Biochemist: What is the target, and where does the binder sit?

Structural biologist: It is a peptidyl-prolyl cis-trans isomerase from Caulobacteraceae, an enzyme that helps peptide bonds preceding proline rotate. The site comprises a pocket lined with aromatic and aliphatic side chains, its surrounding loops and a neighbouring strand surface.

Biochemist: The target sequence is MRFGWARAATATALAAMLLVAACHRAPKVTAEELAKNAAAAAAFMEKNKSAEGVQTLPSGLQYKVLVSGPSGAASPDRNDLVKVDYEGALTDGTVFDSSFERGVPLAIHVDEVVPGWTEALQRMKAGDEWMLYVPPELGYKDQQAGDIPPNSVLVFRVKLEDVAPVPGAGRAIGSAQG

The starting design, a 73-residue minibinder, is QDGDEVLGTVEYAGFDIRVLRSPEGRYRLVPADEDQDAEAFDEFLRNLSPRSFDIIVAAVLSRLLQPNQPYKQ

How are its mutations judged?

Structural biologist: Each round is compared with the reference, the best design so far. All structures and binding outcomes here are computed predictions, with no experimental measurement behind them.

Biochemist: The binder first gets V to S at position 10 and R to Y at position 51. What happens?

Structural biologist: The pair ranks far lower and is dropped. In the reference, the binder's strand residue V10 touches target L81, and its helix residue R51 forms a salt bridge with target D162. The mutant has no reliable predicted placement. Losing either the hydrophobic contact or the charge could be responsible.

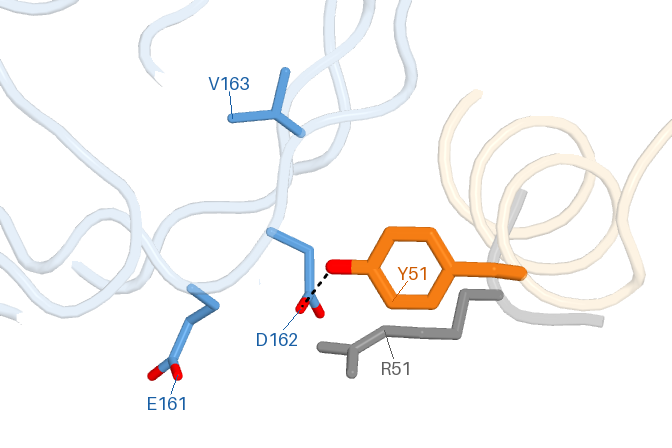
R to Y at position 51 near target E161, D162 and V163, with the old side chain gray, the new one orange and target residues blue. The close-ups each come from a single predicted structure, whose polar contacts are dashed; the description keeps to bonds found in a majority of the models.

Biochemist: What about V to I at position 10, with Q to R at position 73?

Structural biologist: These are predicted to strengthen binding, and both enter the reference. The binder's I10 keeps target L81 and also reaches H109, while its terminal R73 lies against target Y140, as the glutamine does. Extra hydrophobic reach may help, but neither mutation is tested alone.

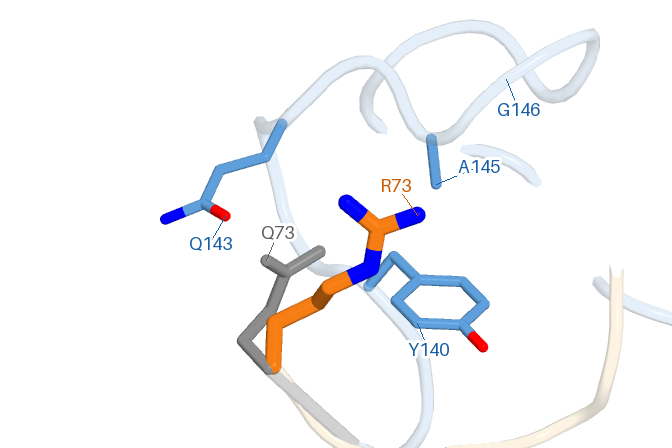
Q to R at position 73, with target Y140, Q143, A145 and G146.

Biochemist: And Q to Y at both positions 66 and 69, in the binder's tail loop?

Structural biologist: This design ranks higher and becomes the reference. Q66 has no stable target contact, whereas Y66 rests against the target's Y86, S99, R102 and L106 and hydrogen-bonds to the V104 backbone. Q69 bonds through its backbone to target D97 and Y140. Y69 instead nestles among F96, D97, Y140, A145 and I148, its backbone bonding to Y86 and its hydroxyl to the A145 and D147 backbones. The rings plausibly fill space better, though their contributions cannot be separated.

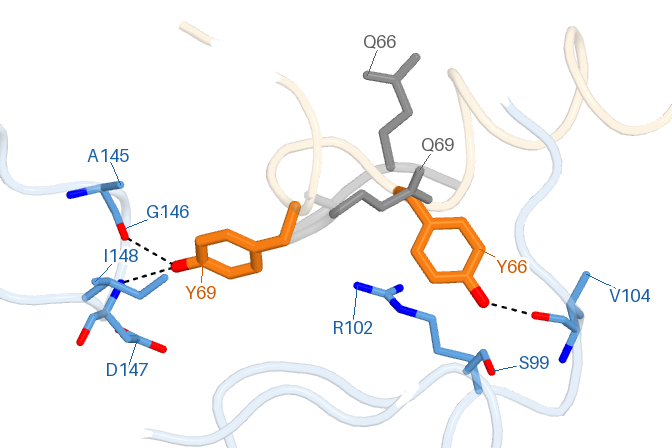
Q to Y at positions 66 and 69, with target S99, R102, V104 and A145 through I148.

Biochemist: How does Y to F at position 69 fare?

Structural biologist: It is expected to reduce affinity sharply, so tyrosine stays. Without the hydroxyl, the bonds to target A145 and D147 vanish. The ring moves to target L106, I108, V113 and W117, and the binder's P70 loses its hold on that pocket. The hydroxyl seems to keep the ring in its own niche.

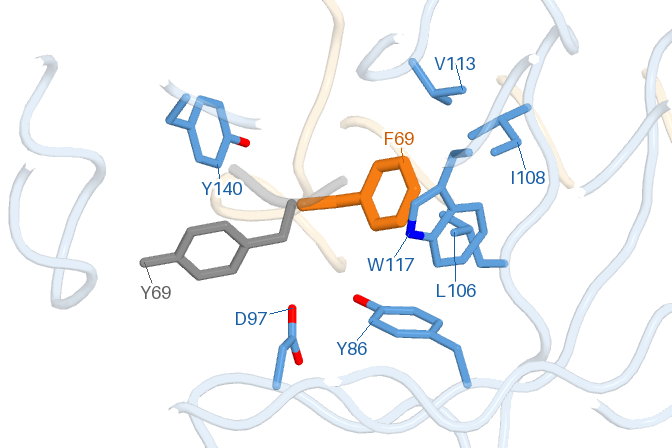
Y to F at position 69, with target Y86, L106, I108, V113, W117 and Y140.

Biochemist: And Y to F at position 66?

Structural biologist: Predicted binding is essentially unchanged, and the reference stands. F66 gives up the hydrogen bond to target V104 but still touches Y86, S99, R102 and L106, adding nonpolar contact with V104 and P105. This hydroxyl appears dispensable.

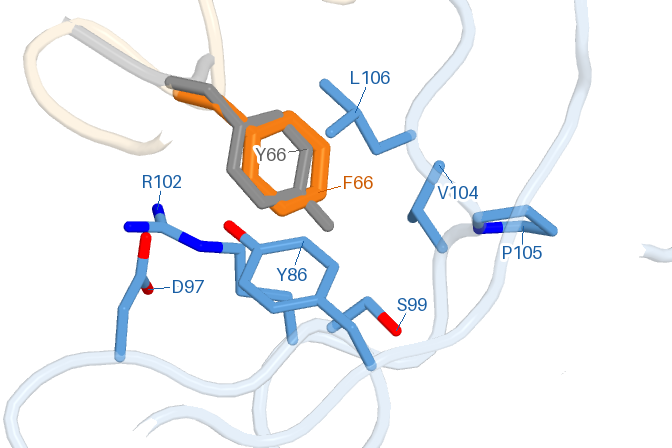
Y to F at position 66, with target Y86, S99, R102 and V104 through L106.

Biochemist: What comes of A to Y at position 59, with R to V at position 73?

Structural biologist: The pair ranks lower and is not kept. On the binder's second helix, A59 faces target L81 and A107. Tyrosine extends to I108, H109 and E112, hydrogen-bonding to the last. V73 retains target Y140 but loses the arginine's contact with A145, and the binder's P70 loses a backbone bond to Y140. Bulk at 59 might shift the binder, though valine could also be the cause.

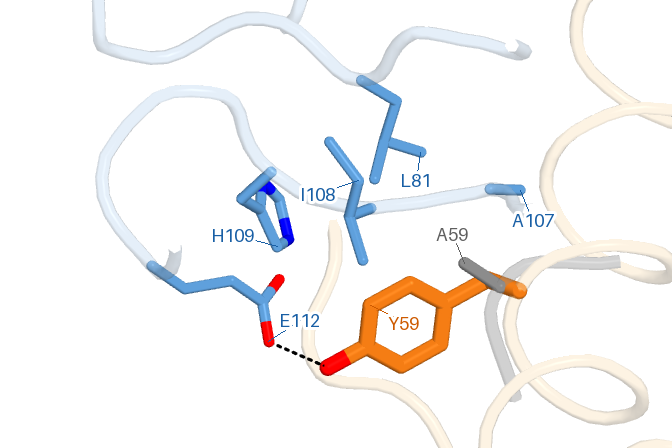
A to Y at position 59, with target L81, A107, I108, H109 and E112.

Biochemist: What does Y to P at position 69 do?

Structural biologist: It is predicted to weaken binding, so Y69 remains. Proline touches target L106 and makes a backbone bond to Y140, but abandons the niche around F96, A145 and I148. The binder's P70 also loses target V113. Like phenylalanine, proline cannot supply the hydroxyl's bonds.

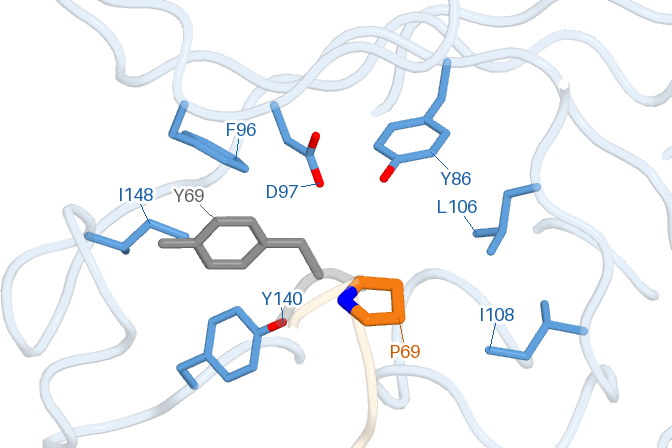
Y to P at position 69, with target Y86, F96, D97, L106, Y140 and I148.

Biochemist: How about A to S at position 58 and A to Q at position 59?

Structural biologist: Together they are expected to reduce affinity, and both are discarded. The binder's A58 only grazes target A107, while S58 hydrogen-bonds to K83. Q59 keeps alanine's contacts, adds target I108 and bonds to E112. Binder D54 gains a salt bridge with K83, although P70 again loses its bond to target Y140. The added contacts do not explain the decline; perhaps they fail to repay the cost of shedding water.

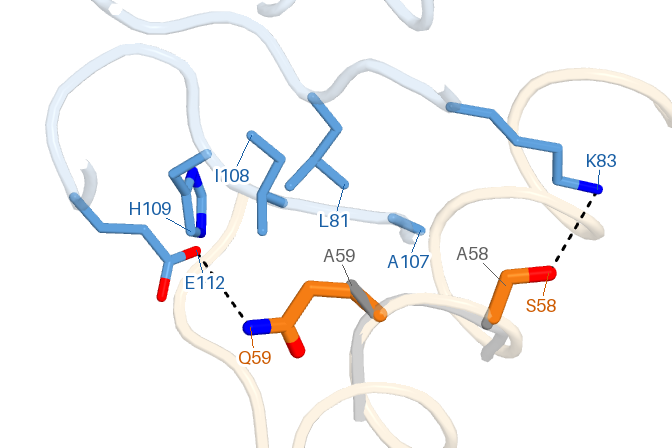
A to S at position 58 and A to Q at position 59, with target L81, K83, A107 and E112.

Biochemist: And A to L at position 58?

Structural biologist: Leucine ranks higher and joins the reference. Where alanine hardly reaches target A107, L58 lies against K83, P105 and A107. Covering that patch, probably including the lysine's hydrocarbon stem, seems to outweigh the loss of binder S62's packing against A107 and P70's bond to target Y140.

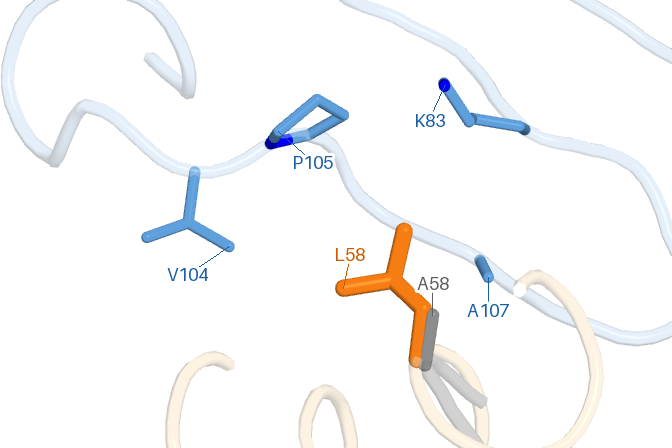
A to L at position 58, with target K83, V104, P105 and A107.

Biochemist: What follows from E to D at position 11?

Structural biologist: The ranking holds about level, and E11 stays. Both versions of this binder strand residue hydrogen-bond to target H109 through their backbone, which is presumably why side-chain length matters little.

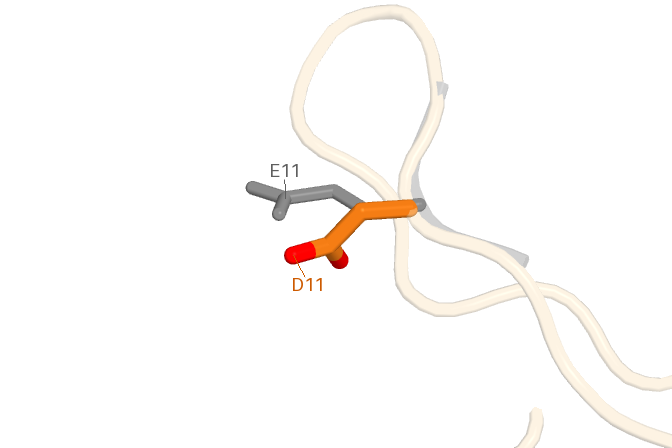
E to D at position 11, with no target residue close enough to draw.

Biochemist: What about D to E at position 2, with Y to R at position 12?

Structural biologist: Predicted binding weakens greatly, and neither is retained. The binder's loop position 2 makes no lasting target contact either way. On its strand, Y12 lies against target L81, A164 and V166 and bonds to the A164 and P165 backbones. R12 preserves those bonds and the L81 contact, but loses the other packing. Replacing a ring with a charge on this hydrophobic patch is the likelier cause.

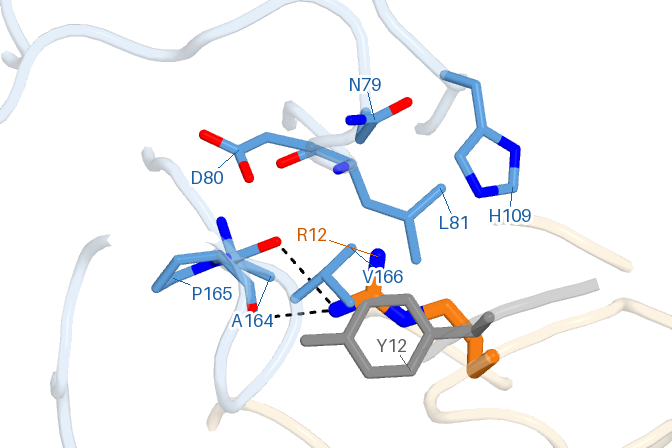
Y to R at position 12, with target L81, H109, A164, P165 and V166.

Biochemist: And Y to F at position 12, with L to A at position 65?

Structural biologist: Little change in affinity is expected, so the reference stays. F12 loses the hydrogen bonds yet covers target L81 and A164 through V166, suggesting that the ring is what counts. At the end of the binder's helix, A65 gives up leucine's contact with target V104 but keeps the backbone bond to R102.

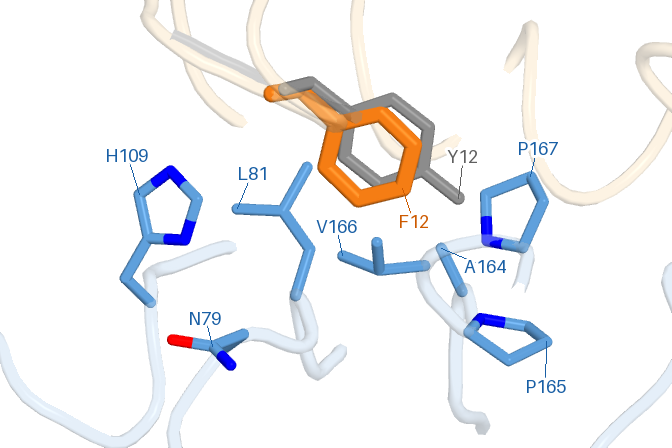
Y to F at position 12, with target L81, H109 and A164 through P167.

Biochemist: What is the effect of Q to D at position 36?

Structural biologist: It ranks about the same and is not adopted. Neither side chain at this binder loop position has a persistent partner on the target.

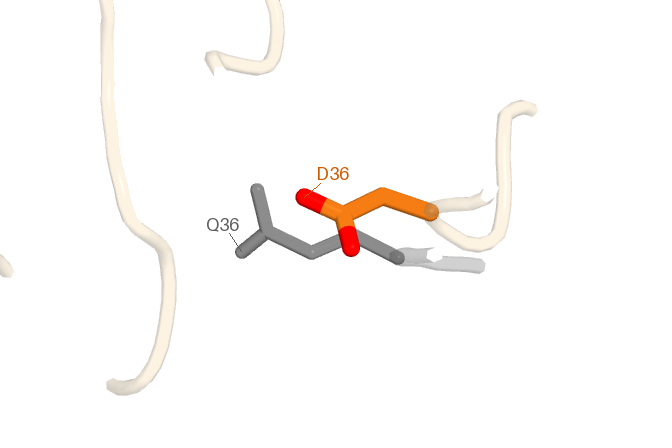
Q to D at position 36, with no target residue near enough to show.

Biochemist: How does P to I at position 70 turn out?

Structural biologist: Isoleucine is predicted to weaken binding, so proline stays. The binder's P70 sits among target Y86, L106, V113 and W117, bonding backbone to backbone with V114. I70 keeps V113, W117 and that bond, and gains F156 and a bond to Y140, but loses Y86 and L106. Binder L65 and Y66 also shed contacts. Proline's rigid ring may both fit the pocket and shape the loop.

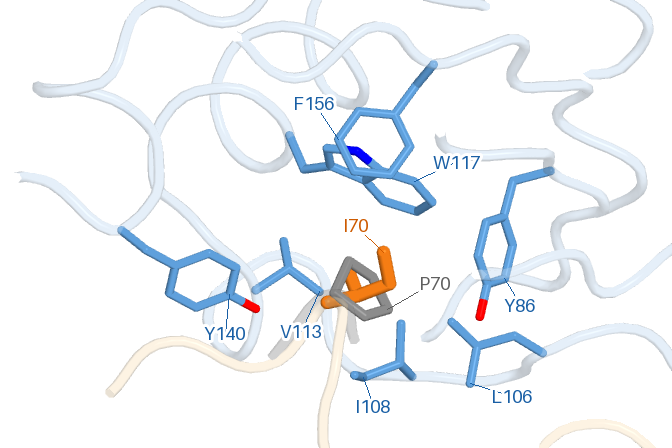
P to I at position 70, with target Y86, L106, V113, W117 and F156.

Biochemist: And P to A at position 70, with R to Q at position 73?

Structural biologist: That combination ranks lower and is set aside. A70 also loses target Y86 and L106, and the binder's Y66 and Y69 both part from Y86. Q73 still touches target Y140. This fits a preference for proline, although the glutamine may contribute.

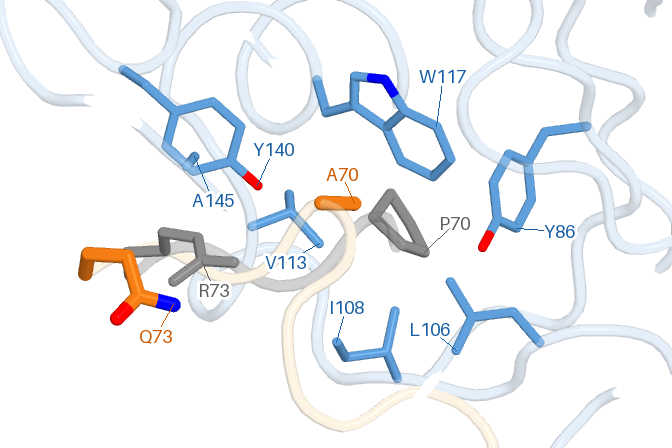
P to A at position 70 and R to Q at position 73, with target Y86, L106, W117 and Y140.

Biochemist: What happens with A to S at position 59 and Y to F at position 69?

Structural biologist: A large reduction in affinity is expected, and the reference is unchanged. The binder's S59 keeps alanine's contacts with target L81 and A107. F69 again leaves the tyrosine's niche for the pocket, while binder P70 loses target L106 and V113. Since phenylalanine alone also ranks far lower, it probably accounts for this.

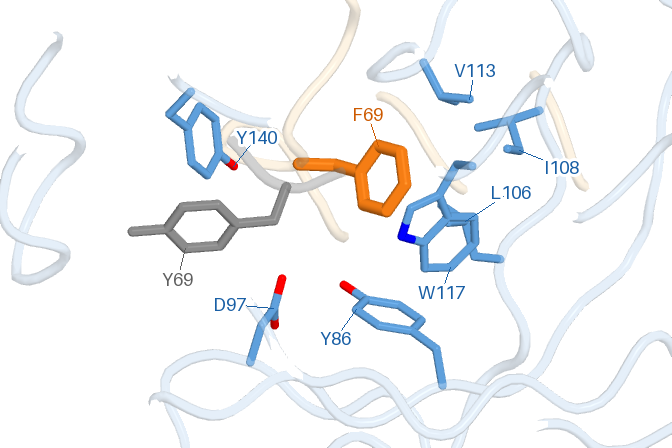
Y to F at position 69, with target Y86, D97, L106, V113 and W117.

Biochemist: How about R to L at position 73?

Structural biologist: The ranking barely moves, and arginine remains. The binder's L73 keeps the contact with target Y140 and adds Q143, so a positive charge seems unnecessary here.

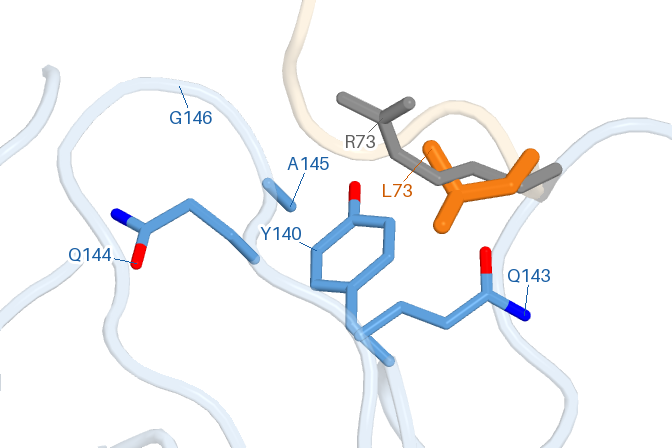
R to L at position 73, with target Y140 and Q143 through G146.

Biochemist: And A to S at position 59, with Y to H at position 66?

Structural biologist: Predicted binding stays about level, and neither is carried forward. S59 again preserves alanine's contacts. The binder's H66 loses target Y86 but still meets S99, R102 and L106, and hydrogen-bonds to R102 and the V104 and P105 backbones. Polar contacts may compensate for the smaller ring.

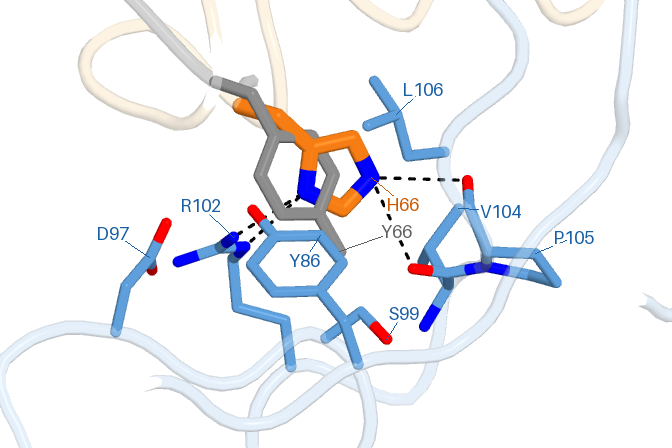
Y to H at position 66, with target Y86, S99, R102 and V104 through L106.

Biochemist: Which design is best overall?

Structural biologist: The one carrying I10, L58, Y66, Y69 and R73. It ranks far higher than the start and has a confidently predicted interface. Its sequence is QDGDEVLGTIEYAGFDIRVLRSPEGRYRLVPADEDQDAEAFDEFLRNLSPRSFDIIVLAVLSRLLYPNYPYKR

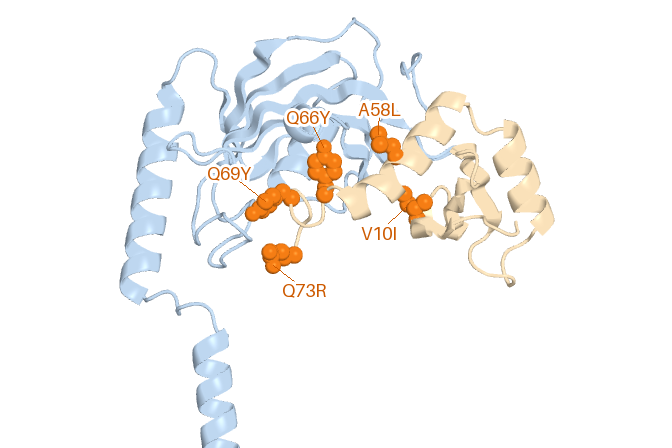
The whole final complex, with the target pale blue, the binder pale orange and side chains that differ from the start as orange spheres.

Biochemist: So what does this target want from a binder?

Structural biologist: The predictions favor a loop with proline at 70, seated by the target's L106, V113 and W117, and tyrosine at 69, its hydroxyl reaching the target's A145 and D147 backbones. Position 66 accepts tyrosine, phenylalanine or histidine, and 73 takes arginine or leucine.

Along the target's strands, they favor leucine at binder position 58, a small residue at 59 and an aromatic ring at 12. Isoleucine at 10 and arginine at 51, opposite target D162, are worth retaining, although the evidence at 10, 12, 51 and 59 comes from paired mutations.

They argue against removing the hydroxyl at 69 or replacing proline at 70 and, less certainly, against arginine at 12 or bulk at 59. Extra hydrogen bonds alone do not reliably strengthen predicted binding.